# A minibinder for an AbrB-family protein

A lone histidine sat in a helix of the target, within reach of both a strand and a helix of the binder. That target was an AbrB/MazE/SpoVT family DNA-binding domain-containing protein from an Anaerolineae bacterium, possibly just one domain of it.

Target sequence: MYNEDGYKMAAPSYSITQVKVYNGGFVIPAHIRKRYGIEPGSTVTFVGVDDCIYLLPPIPEEVLRKWQSLEGEEAVQMARELVETYEWKAVNL

We began with this 91-residue minibinder: NPNEDSREILQTTLMMVRYGDQPFFVRIVIERIREKGKDFIEATIIIRHNGKTTTRILTIPDDGSEAEFHAKASTLAMEETEKTVEEIANQ

The predicted pose of the binder on its target:
Amino acid sequence: MYNEDGYKMAAPSYSITQVKVYNGGFVIPAHIRKRYGIEPGSTVTFVGVDDCIYLLPPIPEEVLRKWQSLEGEEAVQMARELVETYEWKAVNL
Amino acid sequence: NPNEDSREILQTTLMMVRYGDQPFFVRIVIERIREKGKDFIEATIIIRHNGKTTTRILTIPDDGSEAEFHAKASTLAMEETEKTVEEIANQ
Repeated sequence: MYNEDGYKMAAPSYSITQVKVYNGGFVIPAHIRKRYGIEPGSTVTFVGVDDCIYLLPPIPEEVLRKWQSLEGEEAVQMARELVETYEWKAVNL
Repeated sequence: NPNEDSREILQTTLMMVRYGDQPFFVRIVIERIREKGKDFIEATIIIRHNGKTTTRILTIPDDGSEAEFHAKASTLAMEETEKTVEEIANQ
């Protein structure tokens, strides 16, 4: 049903985006930036573990300091936990 | 961009968005085009809804950093997508 109640386009149910890499950086697609409130000056977190690259939201400083104190298998396991714990939160629901 | 015509893909997006309960399948392709001494970015937006296809094409002059104009093109393409989806949904 079409109506004029001020419906807005909802965030994508799914998306797949490929982007070109420029001198060690890349453009975060606009629909991702808009959904998660990513702006110039924002921080993102890359985690490399188990031959995968994960892009996570900012992680609290105290969590990162704890990770920096770990070595070997403990550090690997913590990296896995970061990936499982920290998820992006949409800013417009 | 002196020597050779070229077309390079900077971004490809496939997504499904909803307007109300209506699904829209969207493809966005952002390309850098070097053609006859001109250098610009072209965003092609393809929207499928109820068996119909709507296409929009935006041209952005590339007179600065490629990354900067790619980011701008991505923003403008998404804004045009939102506008076009709304137009289609309200027909």

Every structure and outcome here came from a prediction model, and none from the bench.

The histidine was the target's His31. The binder's first strand paired with the target's backbone from Ala10 to Lys20, while its first helix ran past the target's Tyr22, Val27, Ala30, His31 and Met9. Each candidate was made from the best design so far, the incumbent, and compared with it.

## The helix over His31

The first candidate changed Thr12 to Glu and Met78 to Trp, and it ranked better, becoming the incumbent. Strand position 12 kept its backbone bond to the target's Gln18. On the helix, methionine had touched only the target's His31, whereas the broad tryptophan ring also covered Met9 and Ala30, plausibly burying more nonpolar surface.

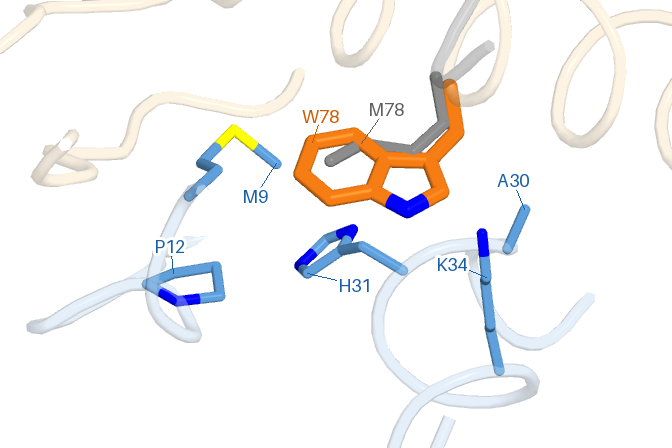
Met78 to Trp near the target's Met9, Ala30 and His31, with the old side chain gray, the new one orange and target residues blue. These views use one predicted model apiece and draw its polar contacts as dashes; some don't hold up in repeat predictions, and the text doesn't count them.

Changing Met16 to Val and Trp78 to Met was predicted to diminish binding. Val16 still lay against the target's Tyr14 but lost the backbone bonds to Ser13 and Tyr14, and position 78 gave up Met9 and Ala30. Either loss could have mattered.

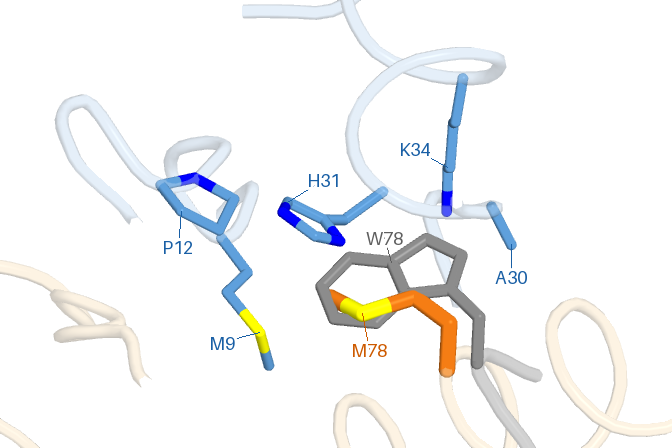
Trp78 to Met beside the target's Met9, Ala30 and His31.

Ser74 to Glu with Trp78 to Met ranked far worse, and the model could not place the binder reliably. Ser74, on the helix, had hydrogen-bonded to the backbone of the target's Ala30. A longer, charged side chain may not have fitted there.

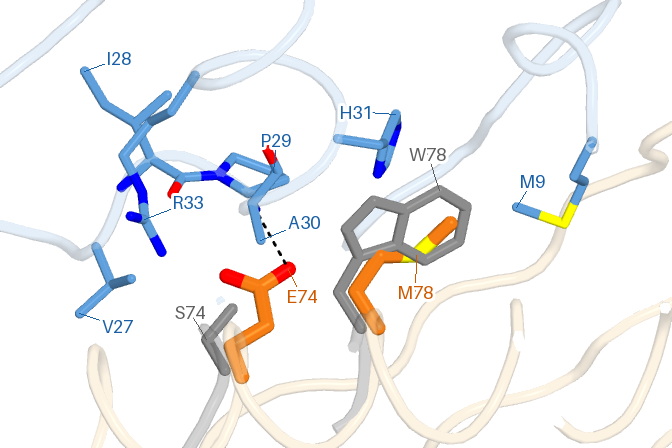
Ser74 to Glu and Trp78 to Met around the target's Met9, Ala30 and His31.

## Along the paired strand

Thr13 to Gln with Ala71 to Lys was strongly disfavored by the calculation and yielded no trustworthy complex. The strand's Thr13 had hydrogen-bonded to the target's Thr17 and touched His31, while the helix's Ala71 had rested on Val27 and bonded through its backbone to Arg33. Crowding at either small residue was a possible cause.

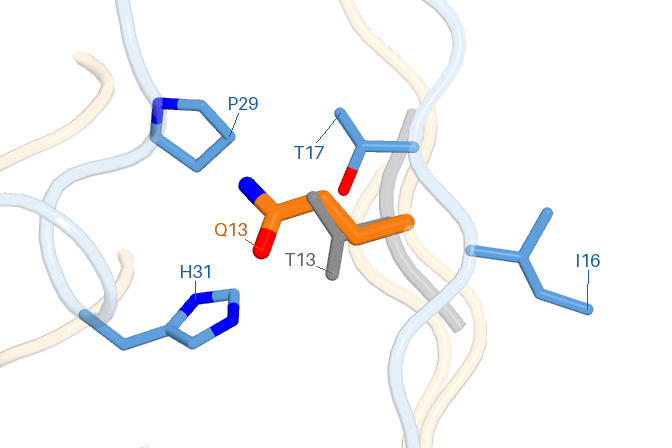
Thr13 to Gln near the target's Thr17 and His31.

Leu14 to Phe was predicted to be advantageous and was carried forward. Both residues made the same backbone bond to the target's Ile16, so the contacts did not explain the gain.

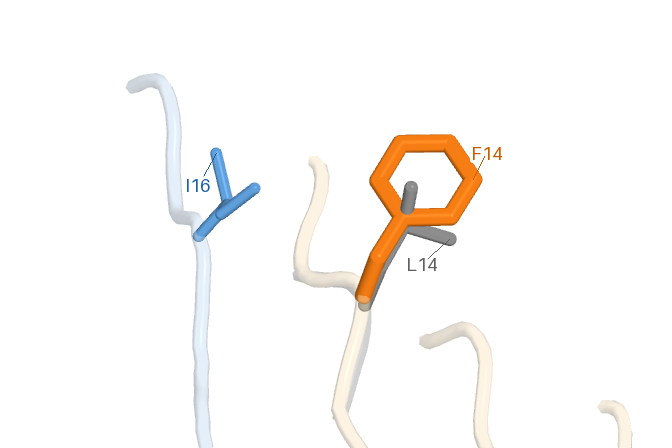
Leu14 to Phe beside the target's Ile16.

Arg18 to Glu was predicted to be tolerated, ranking about level, and the incumbent stayed. The bond to the target's Ala10 ran through the backbone, which may be why reversing the charge mattered little.

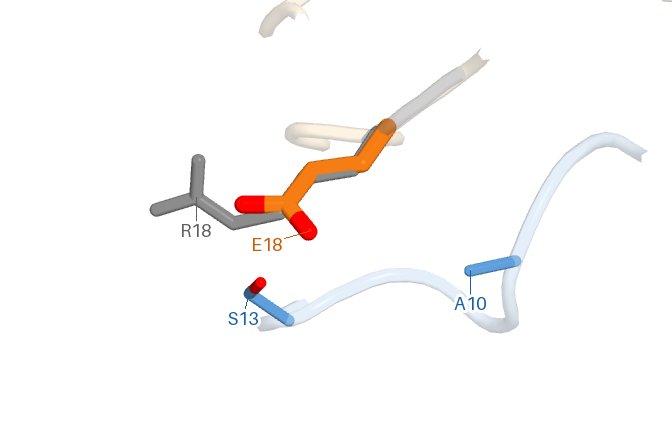
Arg18 to Glu near the target's Ala10 and Ser13.

## Around Met9 and the target helix

Glu82 to Pro with Val85 to Tyr was predicted to be severely damaging. Proline, which tends to disrupt helices, removed a salt bridge to the target's Lys34. Tyr85 left Met9, where valine had nestled, and only grazed Ala10. The binder's strand also lost its holds on the target's Tyr7 backbone and Ala10.

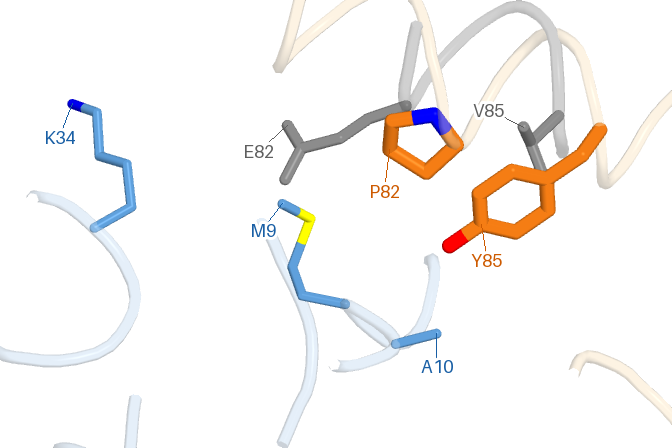
Glu82 to Pro and Val85 to Tyr near the target's Met9, Ala10 and Lys34.

Trp78 to Met, on its own, ranked worse. Contact shrank from the target's Met9, Ala30 and His31 to His31 alone. This isolated the tryptophan's contribution and supported the idea that its breadth suited the patch.

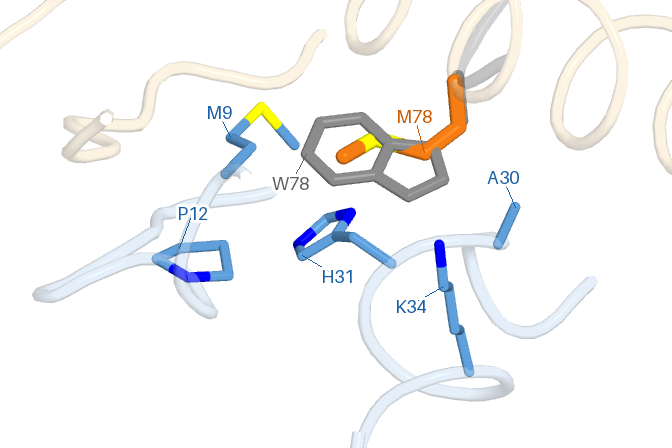
Trp78 to Met against the target's Met9, Ala30 and His31.

The calculation disfavored a candidate combining Glu12 to Gln, Met15 to Gln and Thr75 to Trp. Position 12 kept its backbone pairing. Gln15 hydrogen-bonded to the target's Ser15 and His31, but no longer packed against that histidine. Trp75 traded a hydrogen bond to Arg33 for packing on the target's Ala30, Arg33 and Lys34. The new contacts apparently did not repay what was surrendered.

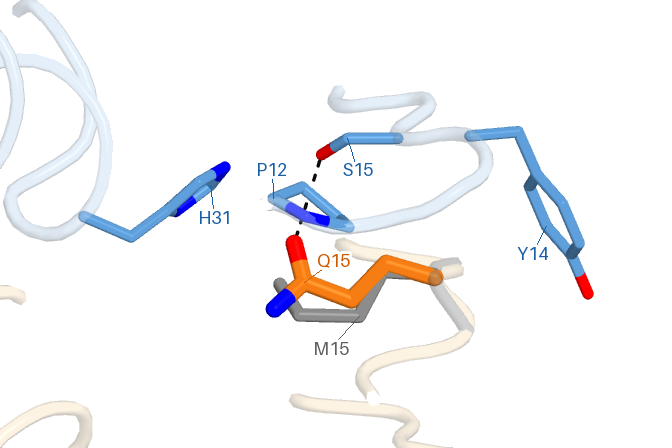
Met15 to Gln among the target's Pro12, Ser15 and His31.

## Near Ser13 and Tyr22

Together, Met16 to Arg, Arg18 to Glu and Ala67 to Met were predicted to boost binding, and all three entered the incumbent. Arg16 kept the strand pairing and added hydrogen bonding to the target's Ser13. On the helix, Met67 reached beyond the target's Tyr22 to Gly25 and Phe26, a fitting surface for a flexible nonpolar chain. Glu18 still bonded to Ala10 and had been neutral alone, so the other changes were likelier contributors.

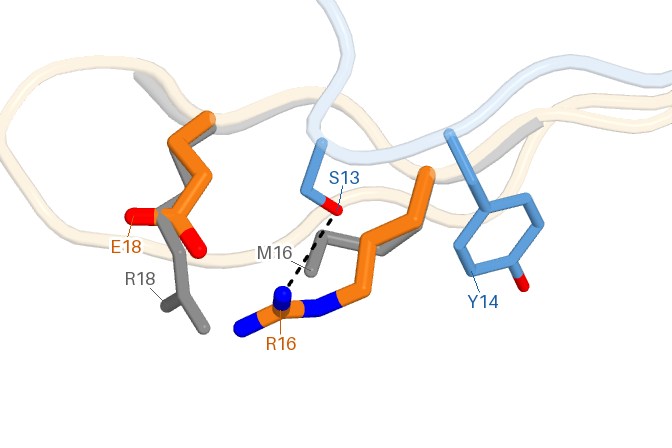
Met16 to Arg and Arg18 to Glu near the target's Ser13 and Tyr14.

Arg16 to Ser with Val17 to Thr ranked about the same and was not adopted. Ser16 retained the strand pairing but shed the extra bonding to the target's Ser13 and the packing on Tyr14. Thr17 kept valine's contacts with the target's Met9 and Pro12 and added a bond to the Ala10 backbone, perhaps offsetting the loss.

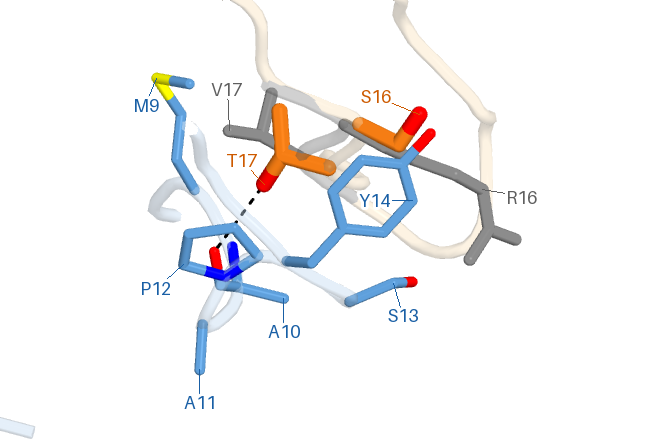
Arg16 to Ser and Val17 to Thr along the target's Met9 to Tyr14.

Glu12 to Lys, His70 to Ser and Ser74 to Ala together ranked far worse. Lys12 preserved the backbone pairing. The helix's His70 had hydrogen-bonded to the target's Tyr22 and packed against Val19, Tyr22 and Val27, whereas serine merely brushed Val27. Ala74 lacked the hydroxyl for bonding to the target's Ala30. The helix had probably lost much of its grip.

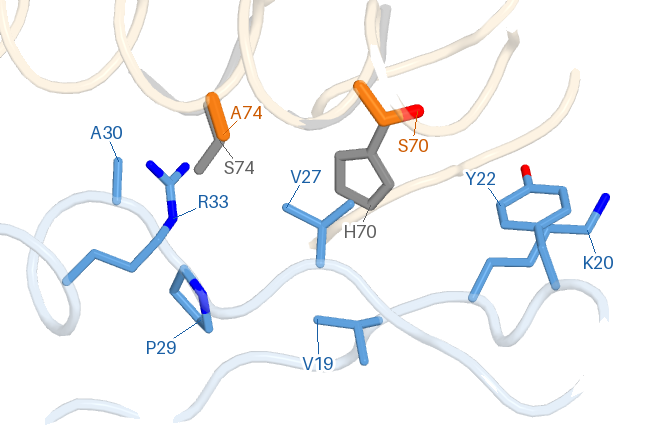
His70 to Ser and Ser74 to Ala near the target's Tyr22, Val27 and Ala30.

## Across the helix face

Phe14 to Tyr with Trp78 to Arg was predicted to diminish binding sharply. Tyr14 kept the backbone bond to the target's Ile16. Arg78 still reached the target's Ala30 and His31, but abandoned Met9 and brought positive charge close to Lys34, suggesting both poorer packing and repulsion.

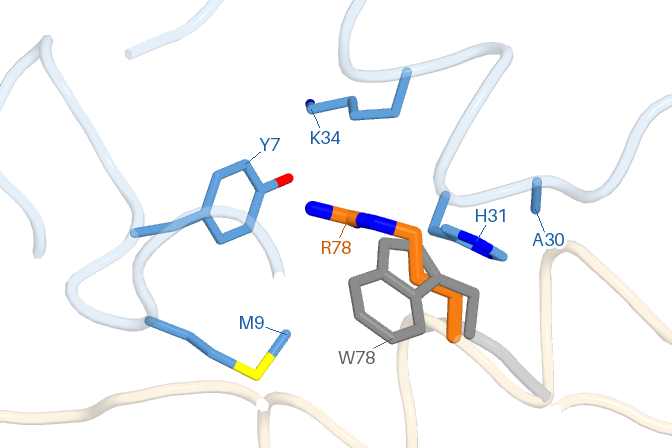
Trp78 to Arg near the target's Met9, His31 and Lys34.

Glu8 to Gln with Ser74 to Tyr was also heavily disfavored. On the strand, the salt bridge to the target's Lys20 became a neutral hydrogen bond. Tyr74 contacted the target's Pro29, Ala30 and His31 but forfeited serine's bond to the Ala30 backbone. The binder's His70, Ala71 and Trp78 each lost contact with part of the target, as though the ring had wedged the helix away.

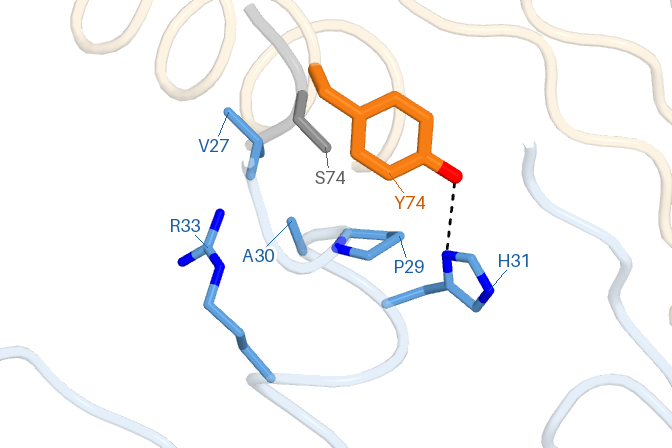
Ser74 to Tyr beside the target's Pro29, Ala30 and His31.

A candidate with Gln11 to Tyr, Glu12 to Met and Trp78 to Asp ranked far worse, with no dependable binding arrangement. Gln11 had lain against the target's Thr17 and Val19, and Glu12 had paired with Gln18. A short, charged aspartate seemed a poor substitute for tryptophan, though the effects could not be separated.

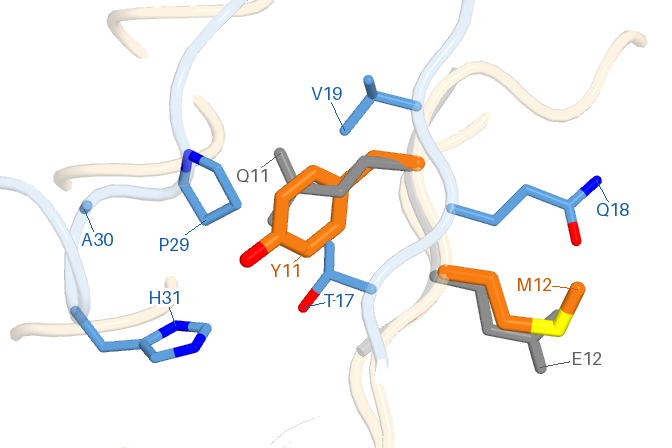
Gln11 to Tyr and Glu12 to Met near the target's Thr17, Gln18 and Val19.

## The two ends of the strand

Leu10 to Glu was predicted to be damaging. It kept the backbone bond to the target's Lys20 and gained a hydrogen bond to Tyr22, but the binder's Glu66 lost its salt bridge to Lys20, and Glu8 its packing there. Another acid may have unsettled this group.

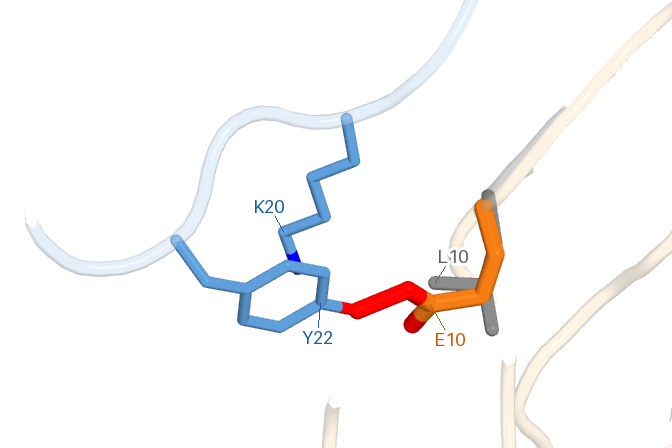
Leu10 to Glu beside the target's Lys20 and Tyr22.

Val17 to Gln with Asp62 to Leu was favored by the calculation and became the incumbent. Gln17 kept the target's Met9, let go of Pro12 and hydrogen-bonded to the Ala10 backbone, while bonding to Ser13 shifted partly from the binder's Arg16 to Glu18. Loop position 62 had no lasting target contact before or after. Threonine at 17 had made a similar bond without a net gain, so the cause remained uncertain.

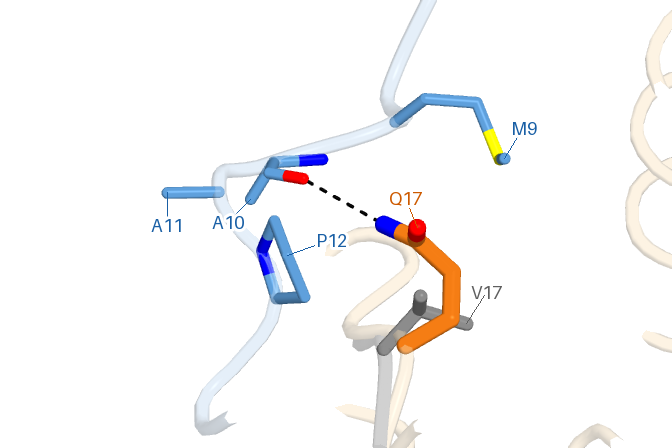
Val17 to Gln near the target's Met9, Ala10 and Pro12.

Tyr19 to Glu, His70 to Ile and Val85 to Lys together ranked far worse. Tyr19 had covered the target's Lys8 and Met9, and Val85 had touched Met9, but neither charged replacement held a steady contact. Ile70 kept the target's Val27 while losing both the packing and the hydrogen bond at Tyr22.

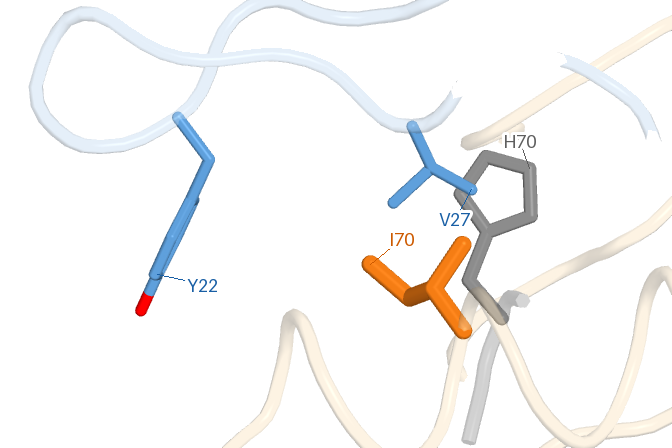
His70 to Ile near the target's Tyr22 and Val27.

## The whole interface

The best design overall was the candidate that introduced Gln17 and Leu62, and it also carried Glu12, Phe14, Arg16, Glu18, Met67 and Trp78. It ranked far better than the start, with a confidently predicted interface.

Its sequence was: NPNEDSREILQETFMRQEYGDQPFFVRIVIERIREKGKDFIEATIIIRHNGKTTTRILTIPLDGSEMEFHAKASTLAWEETEKTVEEIANQ

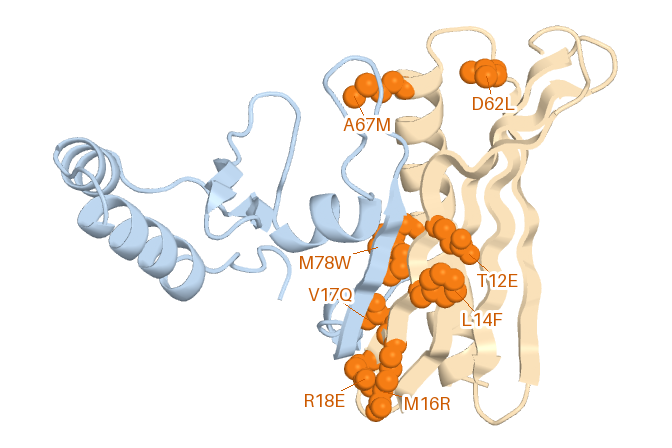
The final complex, with the target pale blue, the binder pale orange and side chains that differ from the start as orange spheres.

What did this target want? The predictions favored a strand paired along its backbone, with some freedom of side chain at binder position 18 and a preference for phenylalanine over leucine at 14. On the binder's helix, the clearest preference was for a broad aromatic at 78, spanning the target's Met9, Ala30 and His31.

The remaining preferences rested largely on combined changes. The favored designs had a small hydroxyl at binder position 74, small residues at 13 and 71, a hydrogen-bonding ring at 70 and a longer nonpolar chain at 67. They surrounded the target's Met9 with the binder's Gln17, Tyr19 and Val85, and met its Lys20 and Lys34 with acids at 8, 66 and 82. The calculations argued against charge at binder position 78, bulk at 74, proline at 82, an extra acid at 10, and stripping away the packing around the target's Met9 or Tyr22.